Engineer: The surface this nanobody covers combines a helical face with neighbouring strands and loops. It belongs to a DUF2288 domain-containing protein from Pseudomonadota.

Target: MTEPIELMRAKLNTETAKTDWAELRPFFAKGQLIKVDNRLDLVDVAAHIAADDTESVREWMMSGQLVKLDDKTALDWEERKPAIWTVVLAPWILVQERGH

Starting nanobody: QVQLVESGGGSVQAGGSLRLSCAASGSTSRIFSMGWFRQAPGKEREGVAALYVYLGITYYADSVKGRFTVSLDNAKNTVYLQMNSLKPEDTALYYCAADLRLPRGILRPESYSYWGQGTQVTVSA

Here is the predicted structure of the unmutated complex.
């Protein structure tokens, strides 16, 4: 069952959370964190994943705009402790440093 | 549009190792996910290990974590399942599966449209 993208966007906008790195660290260890490129709208990306828009998601992954959070970024976030926006789309947790 | 051929099954004593291979052909550039599933007699097919091709992220059933490793050779369109420390409970028909869509659950058989014929793994006590 696929819901219209705009409905999914509205639902996900209310479910986006600001999260400290300390809360995300265990999920990084499990490979569950997916970094969303800062040029993308986190809620928009989440809505497309939830709506099963395979082609948009494939394009984002192939272009490096959705990637597994790497060790370099994890170390950076451990040191700087920035505000991180998250959306949970099990088994993934989408993460983006302060929607810039 | 995708054909999958498994190989590498066989019989082994408990504690032993086997490596399964699954070669994909056809529309392989569009494969989003690949995985290994198994079915023992009288049981439902269950997910064992899988990966997202574009992300390289792997997933494992709890019963095999630390013992099995799934990997992909993208140049050969071949996914592998390295099975170590095998137990009699691992005895099953092992299937390779692939799908071109975002899976709703990467270890759920229902997420996959393309299946191989299966290769038997038998682990003796």
């Amino acid at each position: 069952m696929t819901e219209p993208i705009e409905l999914m966007r509205a639902k996900l906008n209310t479910e986006t959370a600001k999260t400290d790195w300390a809360e995300l660290r265990p999920f990084f260890a499990k490979g569950q964190l997916i970094k969303v490129d800062n040029r993308l709208d986190l809620v928009d990306v989440a809505a497309h994943i939830a709506a099963d828009d395979t082609e948009s998601v494939r394009e984002w992954m192939m272009s490096g705009q959705l990637v597994k959070l790497d060790d370099k970024t994890a170390l950076d976030w451990e040191e700087r402790k920035p505000a991180i926006w998250t959306v949970v789309l099990a088994p993934w947790i989408l993460v983006q440093e302060r929607g810039h | 549009q995708v054909q999958l051929v498994e190989s590498g099954g066989g019989s082994v004593q408990a504690g032993g190792s086997l490596r399964l291979s699954c070669a994909a052909s056809g529309s392989t550039s569009r494969i989003f996910s690949m995985g290994w599933f198994r079915q023992a007699p009288g049981k439902e097919r269950e997910g064992v290990a899988a990966l997202y091709v574009y992300l390289g992220i792997t997933y494992y059933a709890d019963s095999v974590k630390g013992r099995f490793t799934v990997s992909l050779d993208n140049a050969k369109n071949t996914v592998y399942l390295q099975m170590n420390s095998l137990k009699p409970e691992d005895t099953a028909l092992y299937y390779c599966a692939a799908d071109l869509r975002l899976p709703r659950g990467i270890l759920r058989p229902e997420s996959y449209s393309y299946w191989g014929q299966g290769t038997q793994v038998t682990v003796s006590a």

Analyst: Every structure and binding effect here is computed from modelled interfaces, not measured. Numbering is sequential along each chain, with no antibody scheme. The binder's CDR1 and CDR2 lie against target R58 and M61, CDR2 also reaches W92, and CDR3 extends toward I49 and D52.

Engineer: Does changing the binder's Y to Q at position 52, Y to K at 59 and R to M at 104 improve complementarity?

Analyst: No, predicted binding worsens sharply, with no reliable pose. Both CDR2 tyrosines contact target W92 in the parent sequence, and CDR3's R104 pairs with target D52. Removing two rings and a salt bridge together may cost too much.

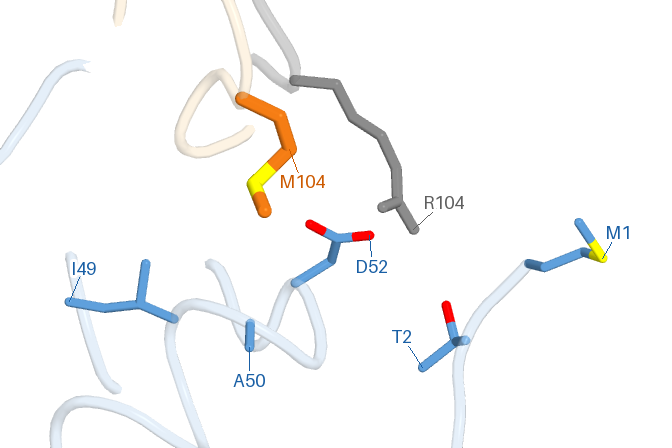
R to M at 104, overlaid on the parent pose near target I49, A50 and D52, with old side chains gray, new ones orange and target residues blue. Only one of the repeated predictions is pictured each time, with dashes for its possible hydrogen bonds; the description keeps to bonds found in a majority of the models.

Engineer: Is Y to W at position 54, with R to E at 101, an improvement?

Analyst: No, it's a large predicted step backward, and placement becomes uncertain. Binder Y54 hydrogen-bonds to target R58 and rests on M61 and M62, where tryptophan may fit poorly. Binder R101 only grazes the target, though reversing its charge near acidic residues could hurt.

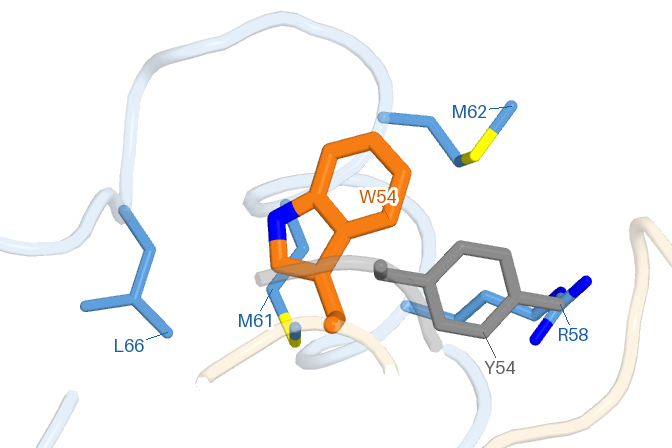
Y to W at 54, beside target R58, M61 and M62.

Engineer: Stronger, weaker or no change: Y to S at position 54 and I to W at 57?

Analyst: Much weaker, by prediction, with no dependable pose. Serine probably cannot cover the target methionines, while tryptophan adds bulk where binder I57 meets target K68.

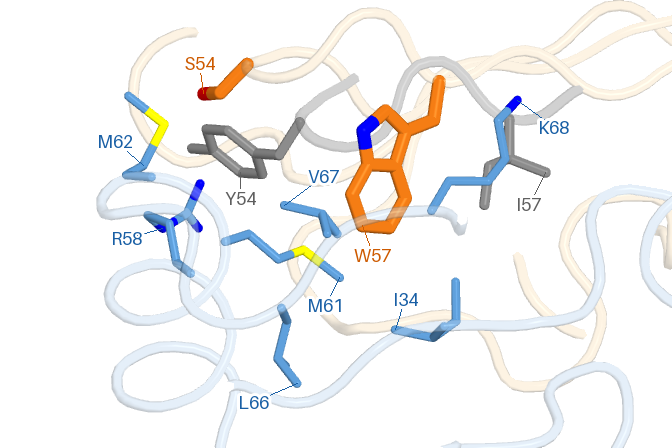
Y to S at 54 and I to W at 57, near target M61, M62 and K68.

Engineer: Do Y to F at position 52 and I to T at 57 leave binding unchanged?

Analyst: No, predicted binding goes up, and this becomes the parent sequence. The new residues keep their contacts with target W92 and K68, respectively. The gain may lie in CDR3, where R101 now meets target D52 and T54, and P103 makes a backbone hydrogen bond to W92. Binder Y59 loses its own bond to W92.

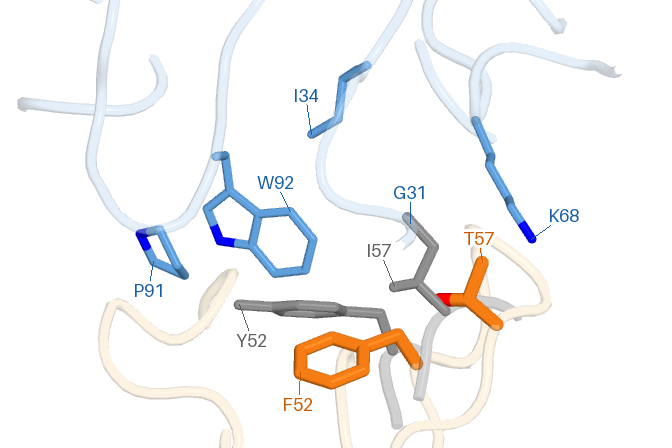
Y to F at 52 and I to T at 57, near target W92 and K68.

Engineer: Are F to Q at position 32, F to Y at 52 and Y to I at 54 tolerated?

Analyst: No, much predicted affinity is lost, and the pose is unresolved. CDR1's F32 covers target T54, V57, R58 and M61, a largely nonpolar patch that glutamine may suit poorly. Either CDR2 substitution could also contribute.

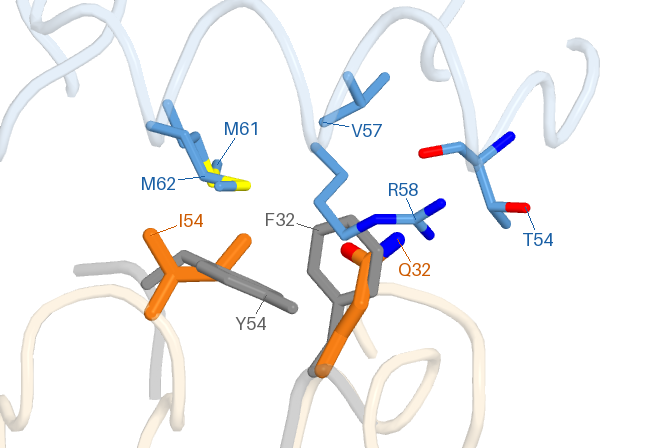
F to Q at 32 and Y to I at 54, overlaid on the parent pose near target V57, R58 and M61.

Engineer: Do L to V at position 55, L to Y at 102 and I to L at 106 raise, lower or preserve binding?

Analyst: They lower predicted binding greatly, leaving no trustworthy pose. All three original side chains touch target W92, and binder L55 also meets I34 and M61. Shape may matter here as much as hydrophobicity.

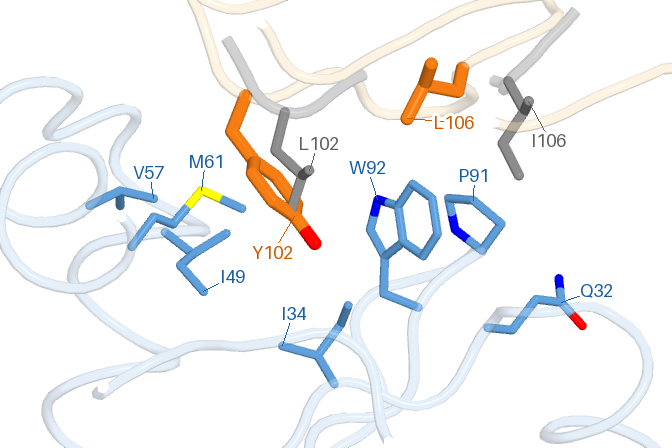
L to Y at 102 and I to L at 106, near target P91 and W92.

Engineer: Do F to Y at position 52 and Y to M at 54 improve the fit?

Analyst: No, modelled binding is far worse, without a settled pose. The parent's rings rest on target W92 and on R58, M61 and M62, respectively. Both replacements could plausibly pack there, so the contacts don't explain this.

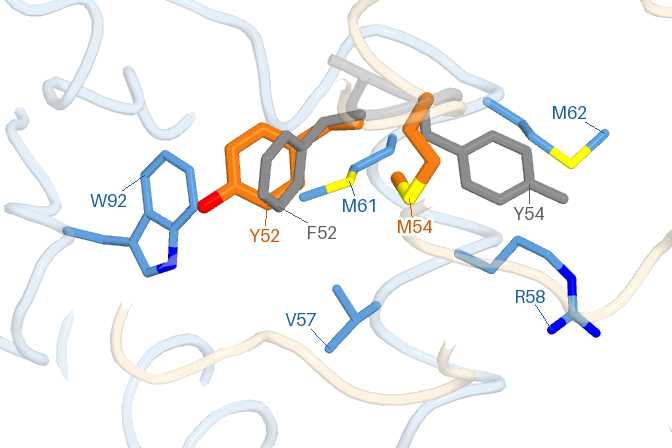
F to Y at 52 and Y to M at 54, overlaid on the parent pose near target M61, M62 and W92.

Engineer: Are T to Q at position 57, Y to M at 59 and L to T at 100 an improvement?

Analyst: No, a big predicted setback. Binder Q57 leaves target K68 and takes over Y59's hydrogen bond to the target G31 backbone, while M59 finds no lasting contact. Position 100 remains marginal. Binder positions 59 and 102 both lose target W92, which may be the cost.

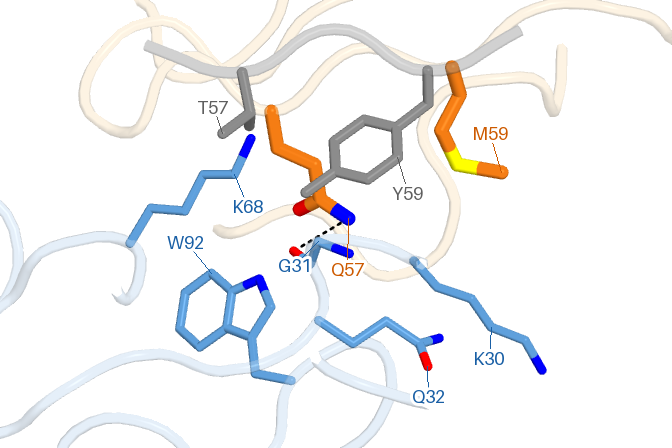
T to Q at 57 and Y to M at 59, near target G31, K68 and W92.

Engineer: How would you classify Y to D at position 54 with L to F at 55?

Analyst: As a far weaker predicted binder, with no clear pose. Aspartate brings charge beside the target's greasy M61 and M62, and phenylalanine may crowd the spot binder L55 fills among target I34, M61 and W92.

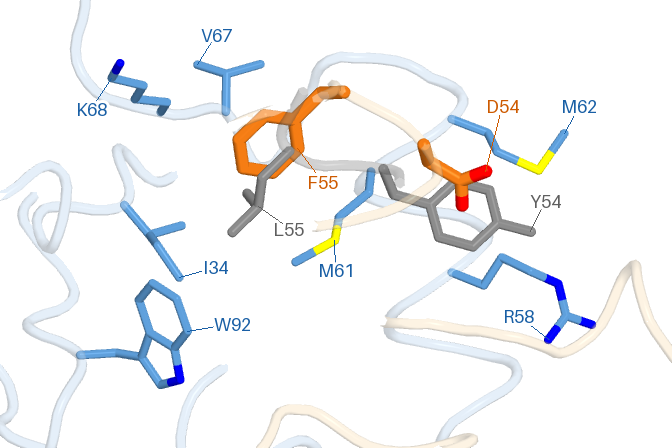
Y to D at 54 and L to F at 55, overlaid on the parent pose near target I34, M61 and W92.

Engineer: Is binding unchanged by S to D at position 33, F to Y at 52 and T to I at 57?

Analyst: No, it is predicted to fall. Binder position 33 makes no stable contact either way, and I57 keeps target K68. Binder residues 52, 102 and 103 all lose contacts with target W92, a plausible cause.

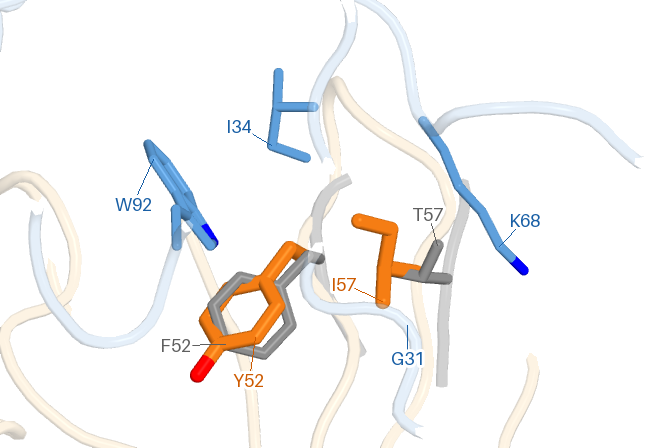
F to Y at 52 and T to I at 57, near target K68 and W92.

Engineer: Does the binder tolerate P to E at position 103 and R to Y at 104?

Analyst: No, expected affinity drops steeply, and the pose is uncertain. In this parent sequence, P103 bonds through its backbone to target W92, while R104 touches target L89 and bonds to the A90 backbone. The substitutions also make CDR3 more negative, perhaps unhelpful near target D52.

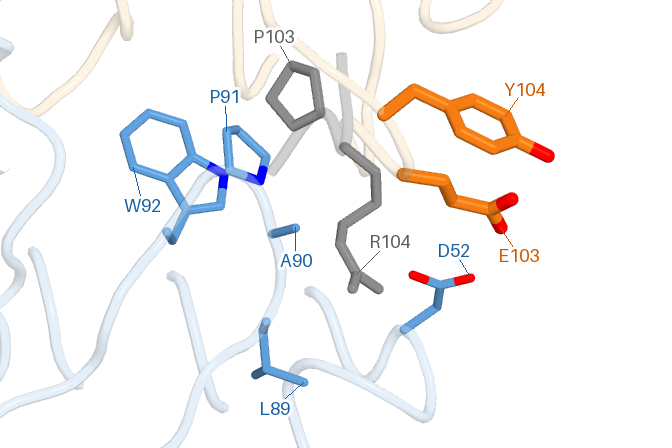
P to E at 103 and R to Y at 104, overlaid on the parent pose near target D52, A90 and W92.

Engineer: Which way do S to T at position 29 and L to F at 100 move binding?

Analyst: Far down, in the prediction. Both original residues are peripheral. Binder F100 gains a backbone hydrogen bond to target R58, but T29 has no stable contact and binder R30 loses its salt bridge to target E55. These shifts don't readily explain so large a drop.

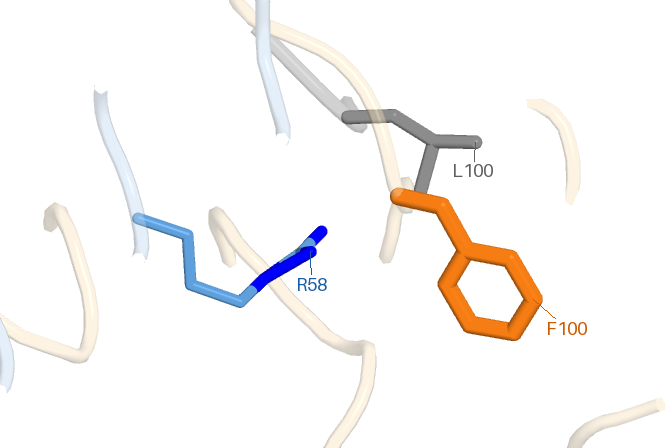
L to F at 100, beside target R58.

Engineer: Do T to I at position 57 and S to A at 113 improve complementarity?

Analyst: Yes, predicted binding improves, and both carry forward. The pose shifts, and binder I57 touches target Q32 and I34 as well as K68, suggesting useful nonpolar packing. Binder L102 gains a backbone bond to target D52, while R30 loses its salt bridge. Position 113 has no steady contact, though an indirect effect remains possible.

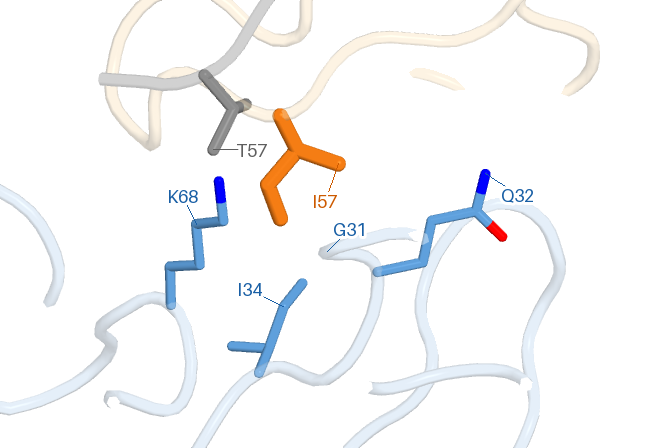
T to I at 57, near target Q32, I34 and K68.

Engineer: Do P to S at position 103 and I to V at 106 beat that parent sequence?

Analyst: No, they're a predicted step backward. Binder V106 still meets target P91, but S103 loses proline's contacts with P91 and W92. Binder R104 also loses hydrogen bonds to the backbone of target I49 and A50, so the loop may sit less well.

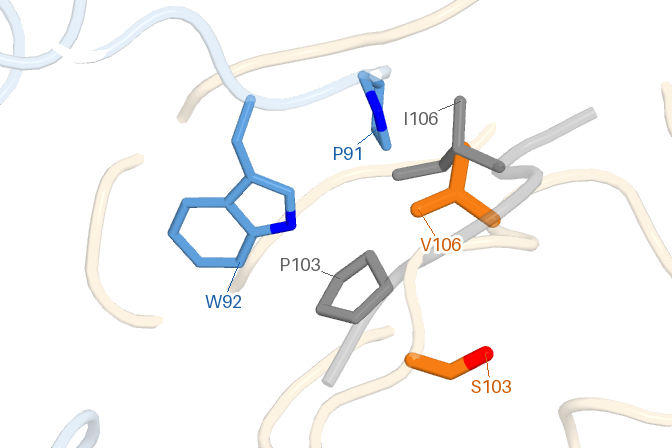
P to S at 103 and I to V at 106, near target P91 and W92.

Engineer: Stronger, weaker or the same with F to H at position 52 and L to F at 102?

Analyst: Much weaker, as modelled. Binder H52 keeps target W92 but loses M61. Binder F102 reaches target I34 and M61, giving up T54 and the backbone bond to D52. Its ring may displace CDR2, since binder I57 loses target Q32 and I34.

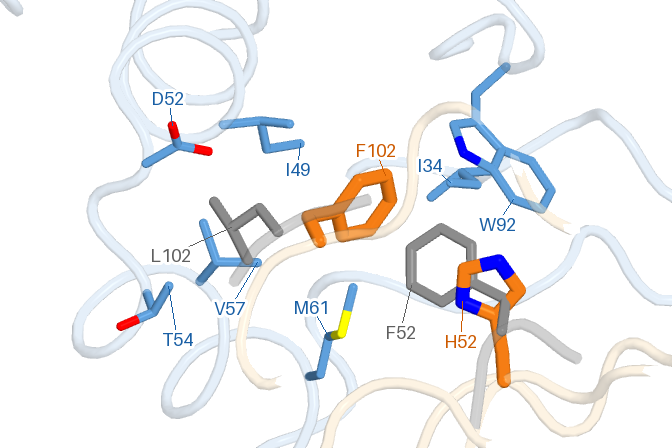
F to H at 52 and L to F at 102, near target D52, M61 and W92.

Engineer: Do I to K at position 57 and L to R at 100 leave binding as it is?

Analyst: No, predicted binding plunges, and no convincing pose emerges. Lysine replaces a nonpolar contact beside target K68, and arginine adds charge near target R58. Repulsion could act at either site.

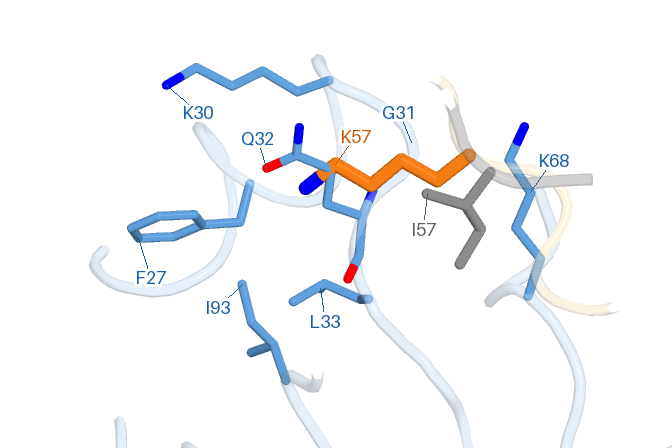
I to K at 57, overlaid on the parent pose near target Q32 and K68.

Engineer: Are L to W at position 55 and T to Y at 58 tolerated?

Analyst: No, the predicted affinity loss is large. Binder W55 keeps target I34 and M61 and adds K68 and W92, but neighbouring I57 loses target Q32 and I34. Binder Y58 gives up threonine's faint contacts. The added bulk may disturb CDR2's seating.

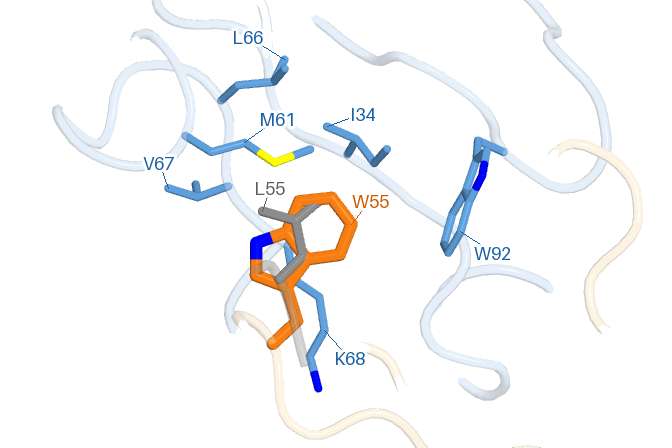
L to W at 55, among target I34, M61, K68 and W92.

Engineer: Do F to Y at position 52, Y to M at 54 and P to K at 103 raise, lower or preserve binding?

Analyst: They raise predicted binding, giving a new parent sequence. Binder Y52 adds a hydrogen bond to target W92, M54 keeps target M61 and M62, and R30 regains target E55. Binder K103 makes no lasting contact, unlike the proline. The same CDR2 pair fares badly in the earlier background with T57, P103 and S113, so its value apparently depends on context.

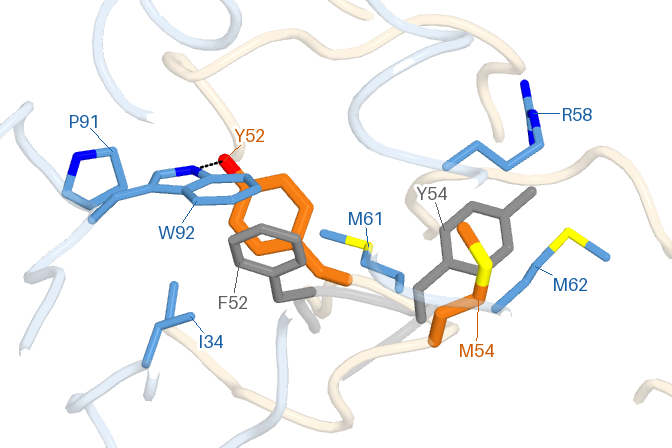
F to Y at 52 and Y to M at 54, near target M61, M62 and W92.

Engineer: Do I to V at position 31 and R to T at 101 improve the interface?

Analyst: No, predicted binding worsens greatly. Both original residues merely brush the target. Binder V31 loses that touch and T101 gains a backbone bond to target R58, but in a different pose. These residues may support loop shape, though the contacts leave that open.

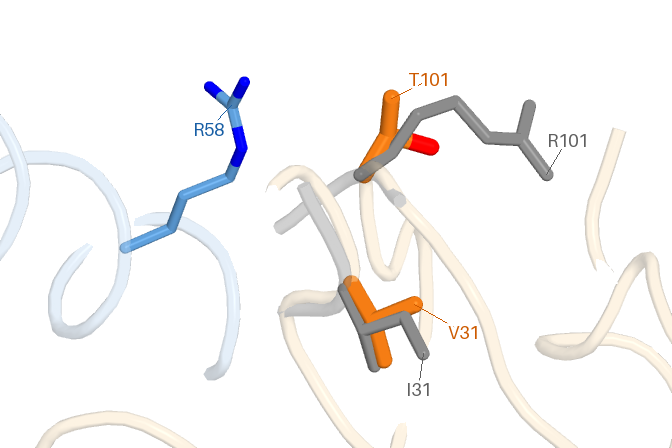
I to V at 31 and R to T at 101, near target R58, with the old binder overlaid on the new pose.

Engineer: Which design comes out best overall?

Analyst: The one differing from the start by Y to M at position 54, P to K at 103 and S to A at 113. Its predicted binding is far better, and its modelled interface is confident.

Final nanobody: QVQLVESGGGSVQAGGSLRLSCAASGSTSRIFSMGWFRQAPGKEREGVAALYVMLGITYYADSVKGRFTVSLDNAKNTVYLQMNSLKPEDTALYYCAADLRLKRGILRPESYAYWGQGTQVTVSA

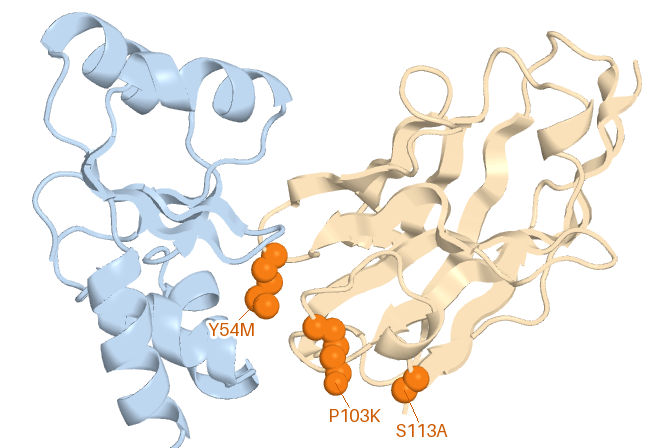
The final complex, with the target pale blue, the binder pale orange and side chains that differ from the start as orange spheres.

Engineer: What does this target want from a binder?

Analyst: The predictions favor well-fitted nonpolar coverage of target I34, V57, M61 and W92. In the binder, that means a ring at 32, leucines at 55 and 102, and isoleucine at 57. Tyrosine or phenylalanine at 52 meets target W92, methionine or tyrosine at 54 covers the target methionines, and Y59 rests on target P91. Around this core, binder R30 pairs with target E55, and R104 packs along target L89 and P91 while bonding to the A90 backbone.

The predictions disfavor designs with larger rings at binder positions 55 or 102, small polar or acidic residues at 54, lysine at 57, or replacements for R101 or R104. Every design combines substitutions, so these preferences are inferences about individual positions, and each may depend on the surrounding loops.